Student: The target is the BRCT domain of DNA ligase from Brevibacillus brevis: GADLPFSGKTIVLTGTLTQMSRQEAEEAIARLGGKVTGSVSKKTDLVIAGEKAGSKLEKAEKLGVAVMDEAGFLQVLESNA

The starting antibody Fv is: VH: EVQLVQSGAEVKKPGASVKVSCKASGYTFTDFFMHWVRQAPGQGLEWIGYIDPDDDYTTYRRKFQGRVTMTADTSTSTVYMELSSLRSEDTAVYYCARGVYESNDYAFGYWGQGTLVTVSS VL: DVQVTQSPSSLSASVGDRVTITCRSSQSLLFGMGTNYLSWYLHKPGKAPQLLIYEASILQSGVPDRFSGSGSGTDFTLTISSLQPEDFATYYCQQSLFNPLTFGQGTKVEIK

In silico complex, binder last:
């Protein structure tokens, strides 16, 4: 519902997550109310960056889009398990 | 200018496989998903799945799971879709498609020209 | 799977007519602060589909302004304000909030 941590948010995943697959991350984001997209824009709500994140992370930084690392993502998942 | 150029028409026998290519240009290849959509004769449009060229993640419609494989070659900016165990009902025009940027990746603003795959015995 | 159902399946109209096509989704397509993940396409034999409208009401670049989209949630409408000869085609709605992405069954518009 409206109380979910990613409710109504568009989220871009970039780089390599060490604790889960990309599919597991996408499913977790959807369960928590978000929608994964492939492109970063000023309308993107969050970029989740794993190891060796590349051009999408750089674009997020240039556009001022919020960035979360894997540790932060895992904390959100644990807090809402 | 965004362009998606597909490989040419294919004729296959039942049980064979087909691999269709889609070469992208005019944008940063790894920034966008690449989707595949087909249309069988006399039928509507059917989404097959997508690949994220950034990390090779794929999502396939369940009916194609186990028969479709999508791959991306970032060095040539080309996506491939391989469909195996072909049946006559797989006869269709296959399109690659890319979403519009900045609004969502799922509204298909750019399409390849289509590749006719004919499966006949 | 989320179904999107178009009405009518076919229609005949004259040049200059106002044409409306409806699309109904089995689930709401409204996401977040008001984005409806519903797109409209035009498709002619031998050509790739052409995006007309995305997010229910946003006109794609290069598409004539006689095309417009409206609606929210589960009910959406494509309107052609004054039908032109080049608008003879099959039109598809597409939902993109839920996997799998799904298209309507199509509406064939015939110019009479």
């Amino acid at each position: 519902g409206a109380d979910l941590p990613f409710s109504g948010k568009t989220i871009v995943l970039t780089g390599t997550l060490t604790q889960m697959s990309r599919q597991e991350a996408e499913e977790a984001i959807a369960r928590l109310g978000g929608k994964v997209t492939g492109s970063v824009s000023k309308k993107t709500d969050l970029v989740i960056a794993g190891e060796k994140a590349g051009s999408k992370l750089e674009k997020a930084e240039k556009l001022g889009v919020a960035v979360m690392d894997e540790a932060g993502f895992l904390q959100v998942l644990e807090s809402n398990a | 200018e965004v362009q998606l150029v597909q490989s040419g028409a294919e004729v296959k026998k039942p049980g064979a496989s087909v691999k269709v290519s889609c070469k992208a240009s005019g944008y940063t290849f790894t920034d966008f998903f690449m989707h595949w959509v087909r249309q069988a004769p006399g039928q509507g449009l059917e989404w097959i799945g997508y690949i994220d060229p950034d990390d090779d993640y794929t999502t396939y419609r369940r009916k194609f799971q186990g028969r479709v494989t999508m791959t991306a070659d970032t060095s040539t900016s080309t996506v491939y879709m391989e469909l195996s165990s072909l049946r006559s009902e797989d006869t269709a025009v296959y399109y690659c498609a890319r979403g519009v940027y900045e609004s969502n990746d799922y509204a298909f603003g750019y399409w390849g020209q289509g590749t006719l795959v004919t499966v006949s015995s | 799977d989320v179904q999107v159902t178009q009405s009518p399946s076919s229609l005949s109209a004259s040049v200059g007519d106002r044409v409306t096509i409806t699309c109904r989704s089995s689930q709401s397509l409204l996401f977040g602060m008001g984005t409806n993940y519903l797109s409209w396409y035009l498709h002619k034999p031998g050509k790739a589909p052409q995006l007309l409208i995305y997010e229910a009401s946003i006109l794609q670049s290069g598409v004539p302004d006689r095309f417009s989209g409206s609606g929210s949630g589960t009910d959406f409408t494509l309107t052609i304000s004054s039908l032109q000869p080049e608008d003879f085609a099959t039109y598809y709605c597409q939902q993109s909030l839920f996997n799998p992405l799904t298209f309507g069954q199509g509406t064939k518009v015939e110019i009479k």

Where do they meet?

Tutor: Heavy-chain acids face the target's R22 and K56, while aromatic side chains cover its stretch from K35 to S39. H: and L: mark the antibody's heavy and light chains, and target residues have no prefix. Numbering is sequential along each chain. However plausible, all these structures and binding effects are computed, not measured.

Student: What does H:D54E with L:F31N do?

Tutor: The modelled interface improves greatly, making this candidate the parent, the design that further mutations build on. In CDR-H2, H:D54 only rests against K56. The longer glutamate forms a salt bridge with it and hydrogen-bonds to T14 and the G15 backbone. In CDR-L1, asparagine trades the ring's broad packing for contact with G8, including a hydrogen bond to its backbone. The pose also shifts, and this pair alone cannot tell us which mutation helps.

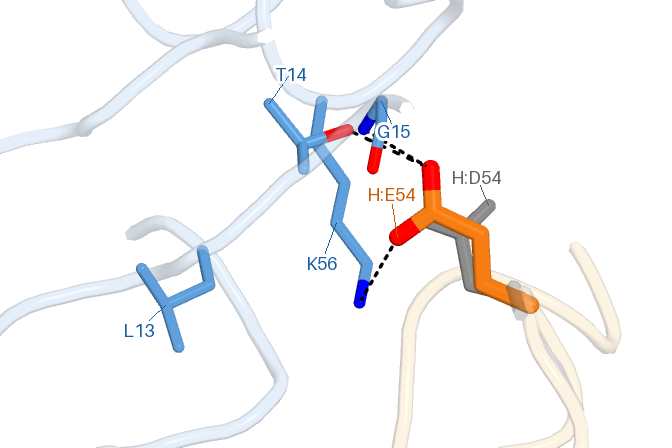
H:D54E near T14, G15 and K56, with the old side chain gray, the new one orange and target residues blue. Dashes in these pictures mark polar contacts in a single prediction; only those that persist from model to model count as bonds in the text.

Student: And H:Y101G, in CDR-H3?

Tutor: It comes out ahead in the prediction and is carried forward. The tyrosine lies against V40 and S41, whereas glycine only grazes S39. Some contacts elsewhere disappear, but nearby H:S103 gains hydrogen bonds to S39 and S41. Glycine may give the loop the room or flexibility to settle against these serines.

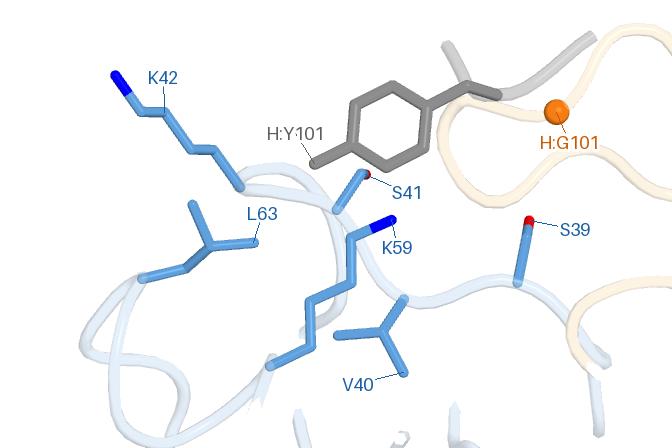
H:Y101G beside S39, V40 and S41.

Student: How does H:Y57S fare?

Tutor: The calculation strongly disfavors it. This CDR-H2 tyrosine spans R22, Q23 and E26 on a target helix, and serine reaches only R22. The lost coverage probably explains the cost.

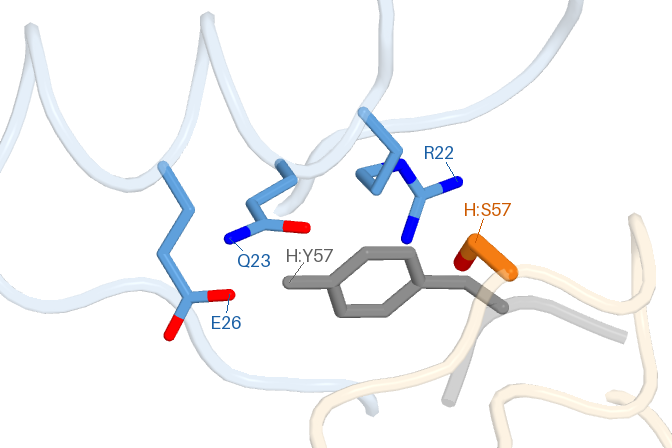
H:Y57S facing R22, Q23 and E26.

Student: What about L:N31F, back to the starting residue?

Tutor: It is predicted to stabilize the complex, and this candidate becomes the parent. The hydrogen bond to G8 goes, but the ring again covers G8, K9, G34 and K35. Exposed glycine backbone and the hydrocarbon stems of lysines can suit a flat, nonpolar partner. This also suggests that H:D54E drives the earlier pair's gain.

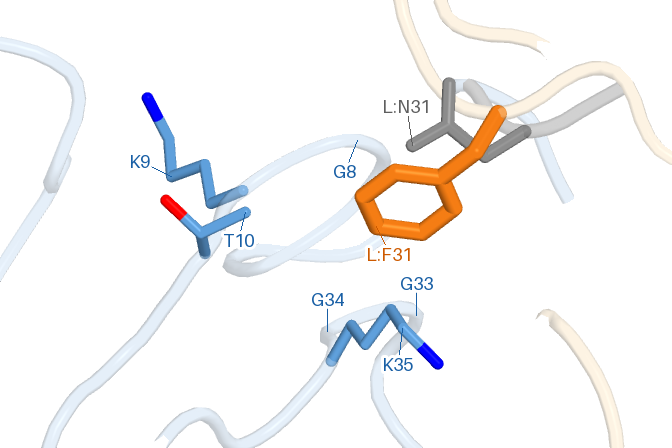
L:N31F beside G8, K9, G34 and K35.

Student: Suppose H:Y57K comes with L:L97Y?

Tutor: The pair falls far behind in the prediction, so the parent stands. There, H:Y57 covers the helix and L:L97, in CDR-L3, hydrogen-bonds to K35 through its backbone. The candidate cannot be placed reliably on the target, so it offers no contacts to explain the result.

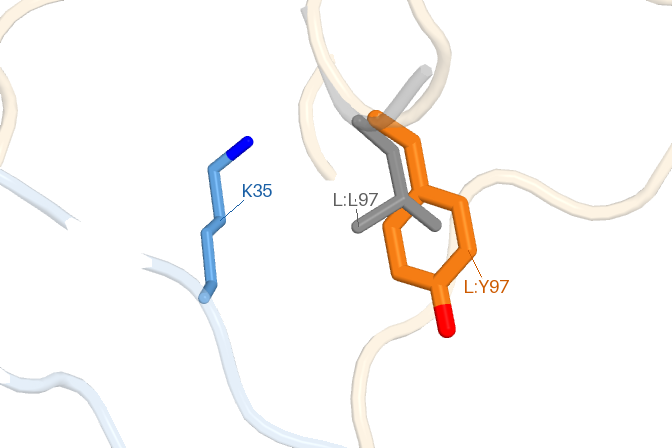
L:L97Y near K35, with the candidate superimposed on the parent's pose.

Student: What happens with H:G101N?

Tutor: The modelled interface deteriorates sharply. Glycine's light touch on S39 gives way to an asparagine with no lasting target contact, and H:E54 loses its bonds to G15 and K56. Since glycine outranks both tyrosine and asparagine, this loop seems to fit best without a side chain here.

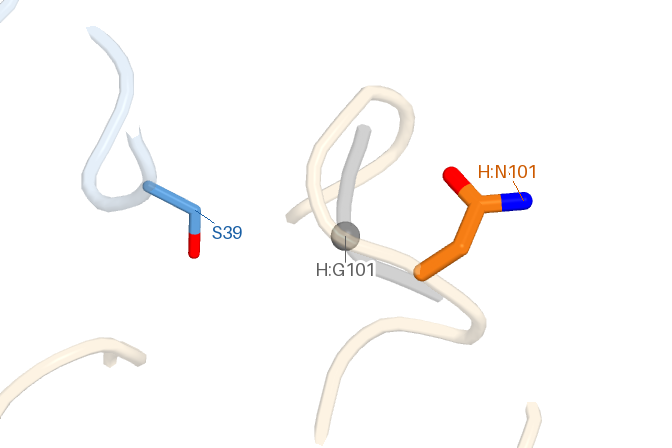
H:G101N near S39.

Student: And H:Y57R?

Tutor: It is predicted to destabilize the complex severely. Arginine keeps contact with R22 but leaves Q23 and E26, and it brings two positive charges together. The salt bridge from H:E54 to K56 also goes. Size alone apparently cannot replace the ring.

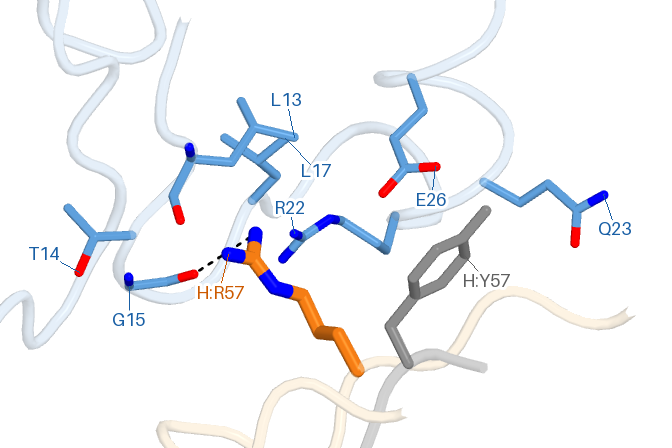
H:Y57R beside R22, Q23 and E26.

Student: How about H:Y50V, also in CDR-H2?

Tutor: That candidate is heavily disfavored by the calculation. Tyrosine only brushes E26 and valine makes no consistent contact, so direct contacts explain little. However, the pose shifts, separating H:D31 from K56 and breaking the L:L97 hydrogen bond to K35. The ring may support the shape of the binding surface.

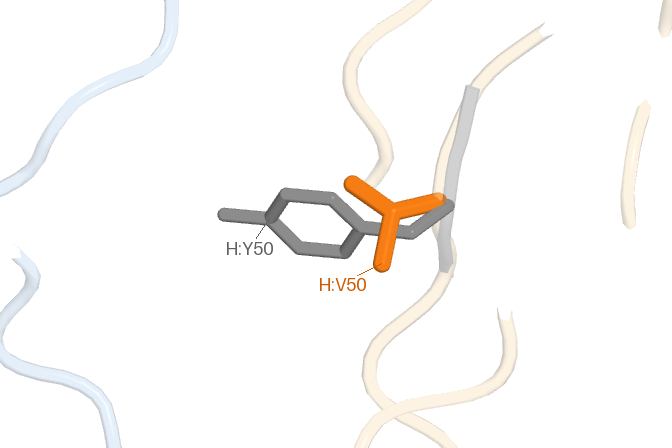
H:Y50V, with the parent superimposed on the candidate's pose and no target residue near enough to draw.

Student: What comes of H:D55E with L:Y37L?

Tutor: They come out behind in the prediction. In CDR-H2, H:D55 forms a salt bridge with R22, while glutamate merely skims G15 and T16. In CDR-L1, leucine still meets K35 as tyrosine does. The lost bridge is a plausible cause, though the two mutations' effects are not separated.

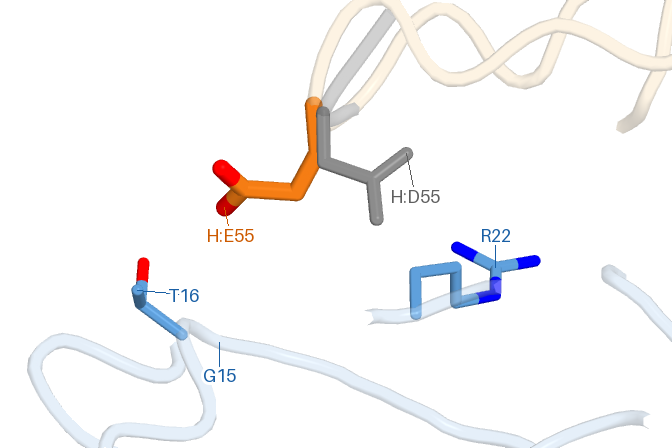
H:D55E among G15, T16 and R22.

Student: And H:E54Y together with H:N104Y?

Tutor: The modelled interface deteriorates greatly. H:Y54 exchanges glutamate's bonds to T14, G15 and K56 for a hydrogen bond to the backbone of the target's G54. In CDR-H3, H:N104 just reaches S39, and its replacement finds no regular partner. H:S103 also loses its bond to the T44 backbone. Either mutation could contribute.

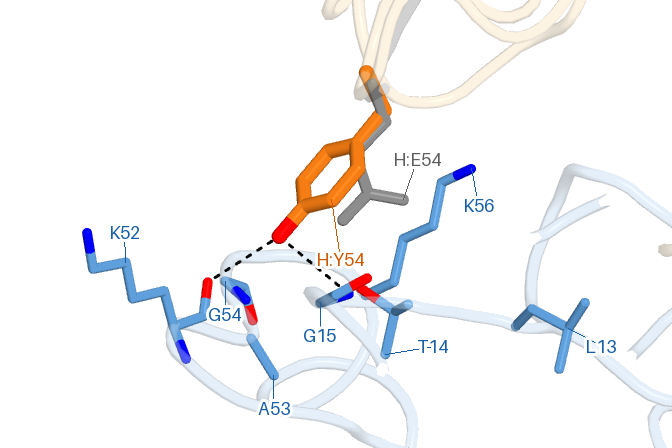
H:E54Y near the target's T14, G15, G54 and K56.

Student: What does H:E54R do alone?

Tutor: The prediction puts it far behind the parent. Arginine still lies against T14 and hydrogen-bonds to the backbone, at L13 and G15. But the salt bridge is replaced by a positive charge close to R22 and K56, and that repulsion probably outweighs the hydrogen bonds.

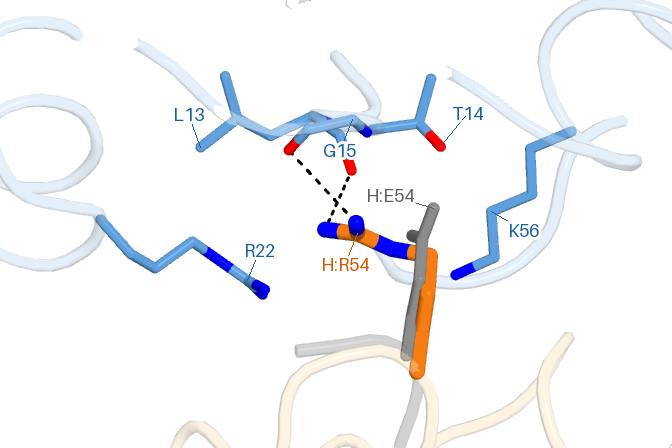
H:E54R among L13, T14, G15, R22 and K56.

Student: How does H:Y57E with H:Y106R turn out?

Tutor: The calculation disfavors it by a wide margin. Both mutations remove interface rings: H:Y57 from the helix, and H:Y106, in CDR-H3, from K35 and T37, where it also hydrogen-bonds to the V36 backbone. No dependable arrangement of the complex emerges, so the new contacts and each mutation's share are unknown.

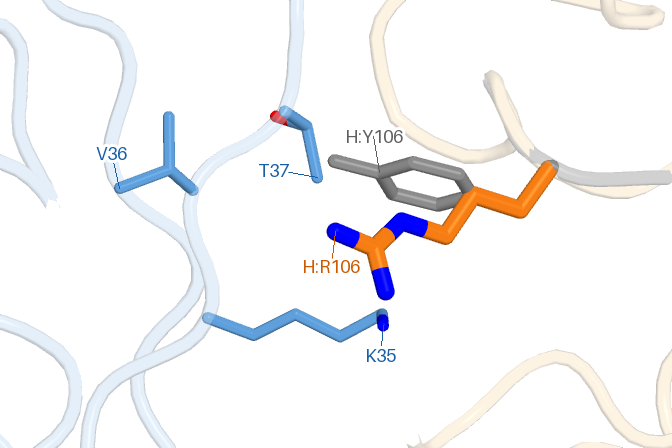
H:Y106R near K35, V36 and T37, with the candidate overlaid on the parent's pose.

Student: What about H:F33W plus H:E54F?

Tutor: Together they are predicted to destabilize the complex. In CDR-H1, tryptophan keeps phenylalanine's contacts with T37 and G38 and adds V36. Meanwhile, H:F54 loses glutamate's hydrogen bonds and salt bridge and hardly meets the target. That loss may dominate, leaving tryptophan's own effect open.

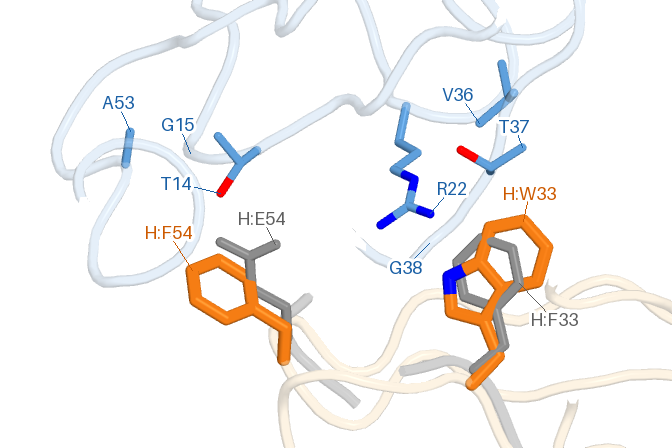
H:E54F and H:F33W with T14, G15, V36, T37 and G38.

Student: And H:D31I with H:S103R?

Tutor: This candidate comes out far behind in the prediction. In CDR-H1, isoleucine gives up aspartate's hydrogen bond to S55, though it keeps K56, reaches K59 and gains a backbone bond to S39. H:R103 leans on T10 and K43 in place of serine's hydrogen bonds to S39, S41 and T44. Arginine may be too bulky for that polar niche, but the pair prevents firm blame.

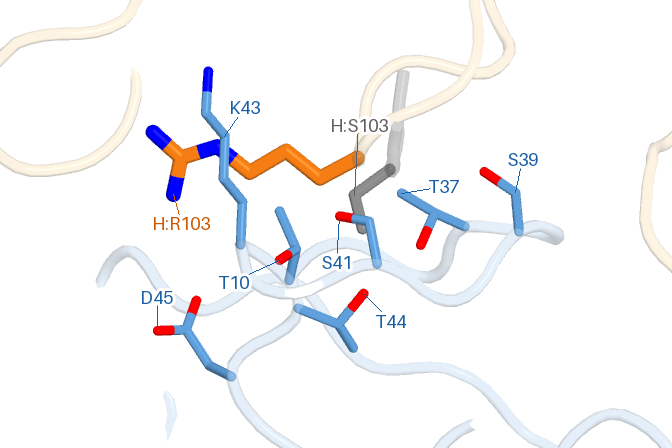
H:S103R among T10, S39, S41, K43 and T44.

Student: What is the effect of H:F32M?

Tutor: The modelled interface deteriorates. Both side chains rest on S39, but contacts from H:D31 to K56, H:E54 to G15 and H:Y106 to T37 disappear. The rigid ring may brace CDR-H1 and its neighbors better than flexible methionine.

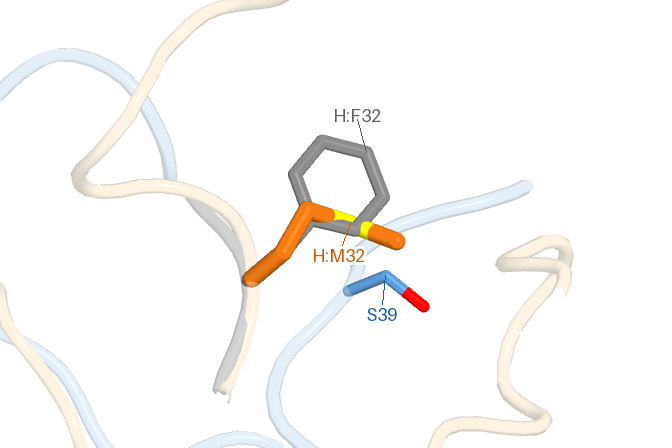
H:F32M beside S39.

Student: Which candidate is best overall?

Tutor: The one carrying H:D54E and H:Y101G, with L:F31 restored. Its interface is confidently modelled, and the calculation strongly favors it over the start.

Its sequence is: VH: EVQLVQSGAEVKKPGASVKVSCKASGYTFTDFFMHWVRQAPGQGLEWIGYIDPEDDYTTYRRKFQGRVTMTADTSTSTVYMELSSLRSEDTAVYYCARGVGESNDYAFGYWGQGTLVTVSS VL: DVQVTQSPSSLSASVGDRVTITCRSSQSLLFGMGTNYLSWYLHKPGKAPQLLIYEASILQSGVPDRFSGSGSGTDFTLTISSLQPEDFATYYCQQSLFNPLTFGQGTKVEIK

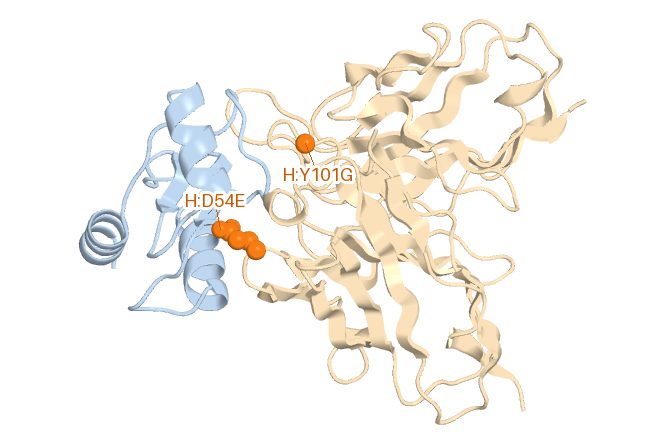
The final complex, with the target pale blue, the antibody pale orange, and H:D54E and H:Y101G marked by orange spheres.

Student: So what does this target want from a binder?

Tutor: The predictions favor acids facing R22 and K56: aspartate at H:52 and H:55, and glutamate at H:54, where it also reaches T14 and G15. They favor aromatic coverage from H:Y57 on the helix and L:F31 around G8 and K35, along with rings at H:32 and H:50 that may act as supports. The best model also keeps H:F33, H:Y106 and L:Y37 along K35 to G38, although no single mutation tests them.

In CDR-H3, the favored arrangement is glycine at H:101, with the small, polar H:S103 and H:D105 hydrogen-bonding to the loop around S39. The predictions argue against positive charge beside R22 and K56, against stripping away the rings, and against crowding that loop.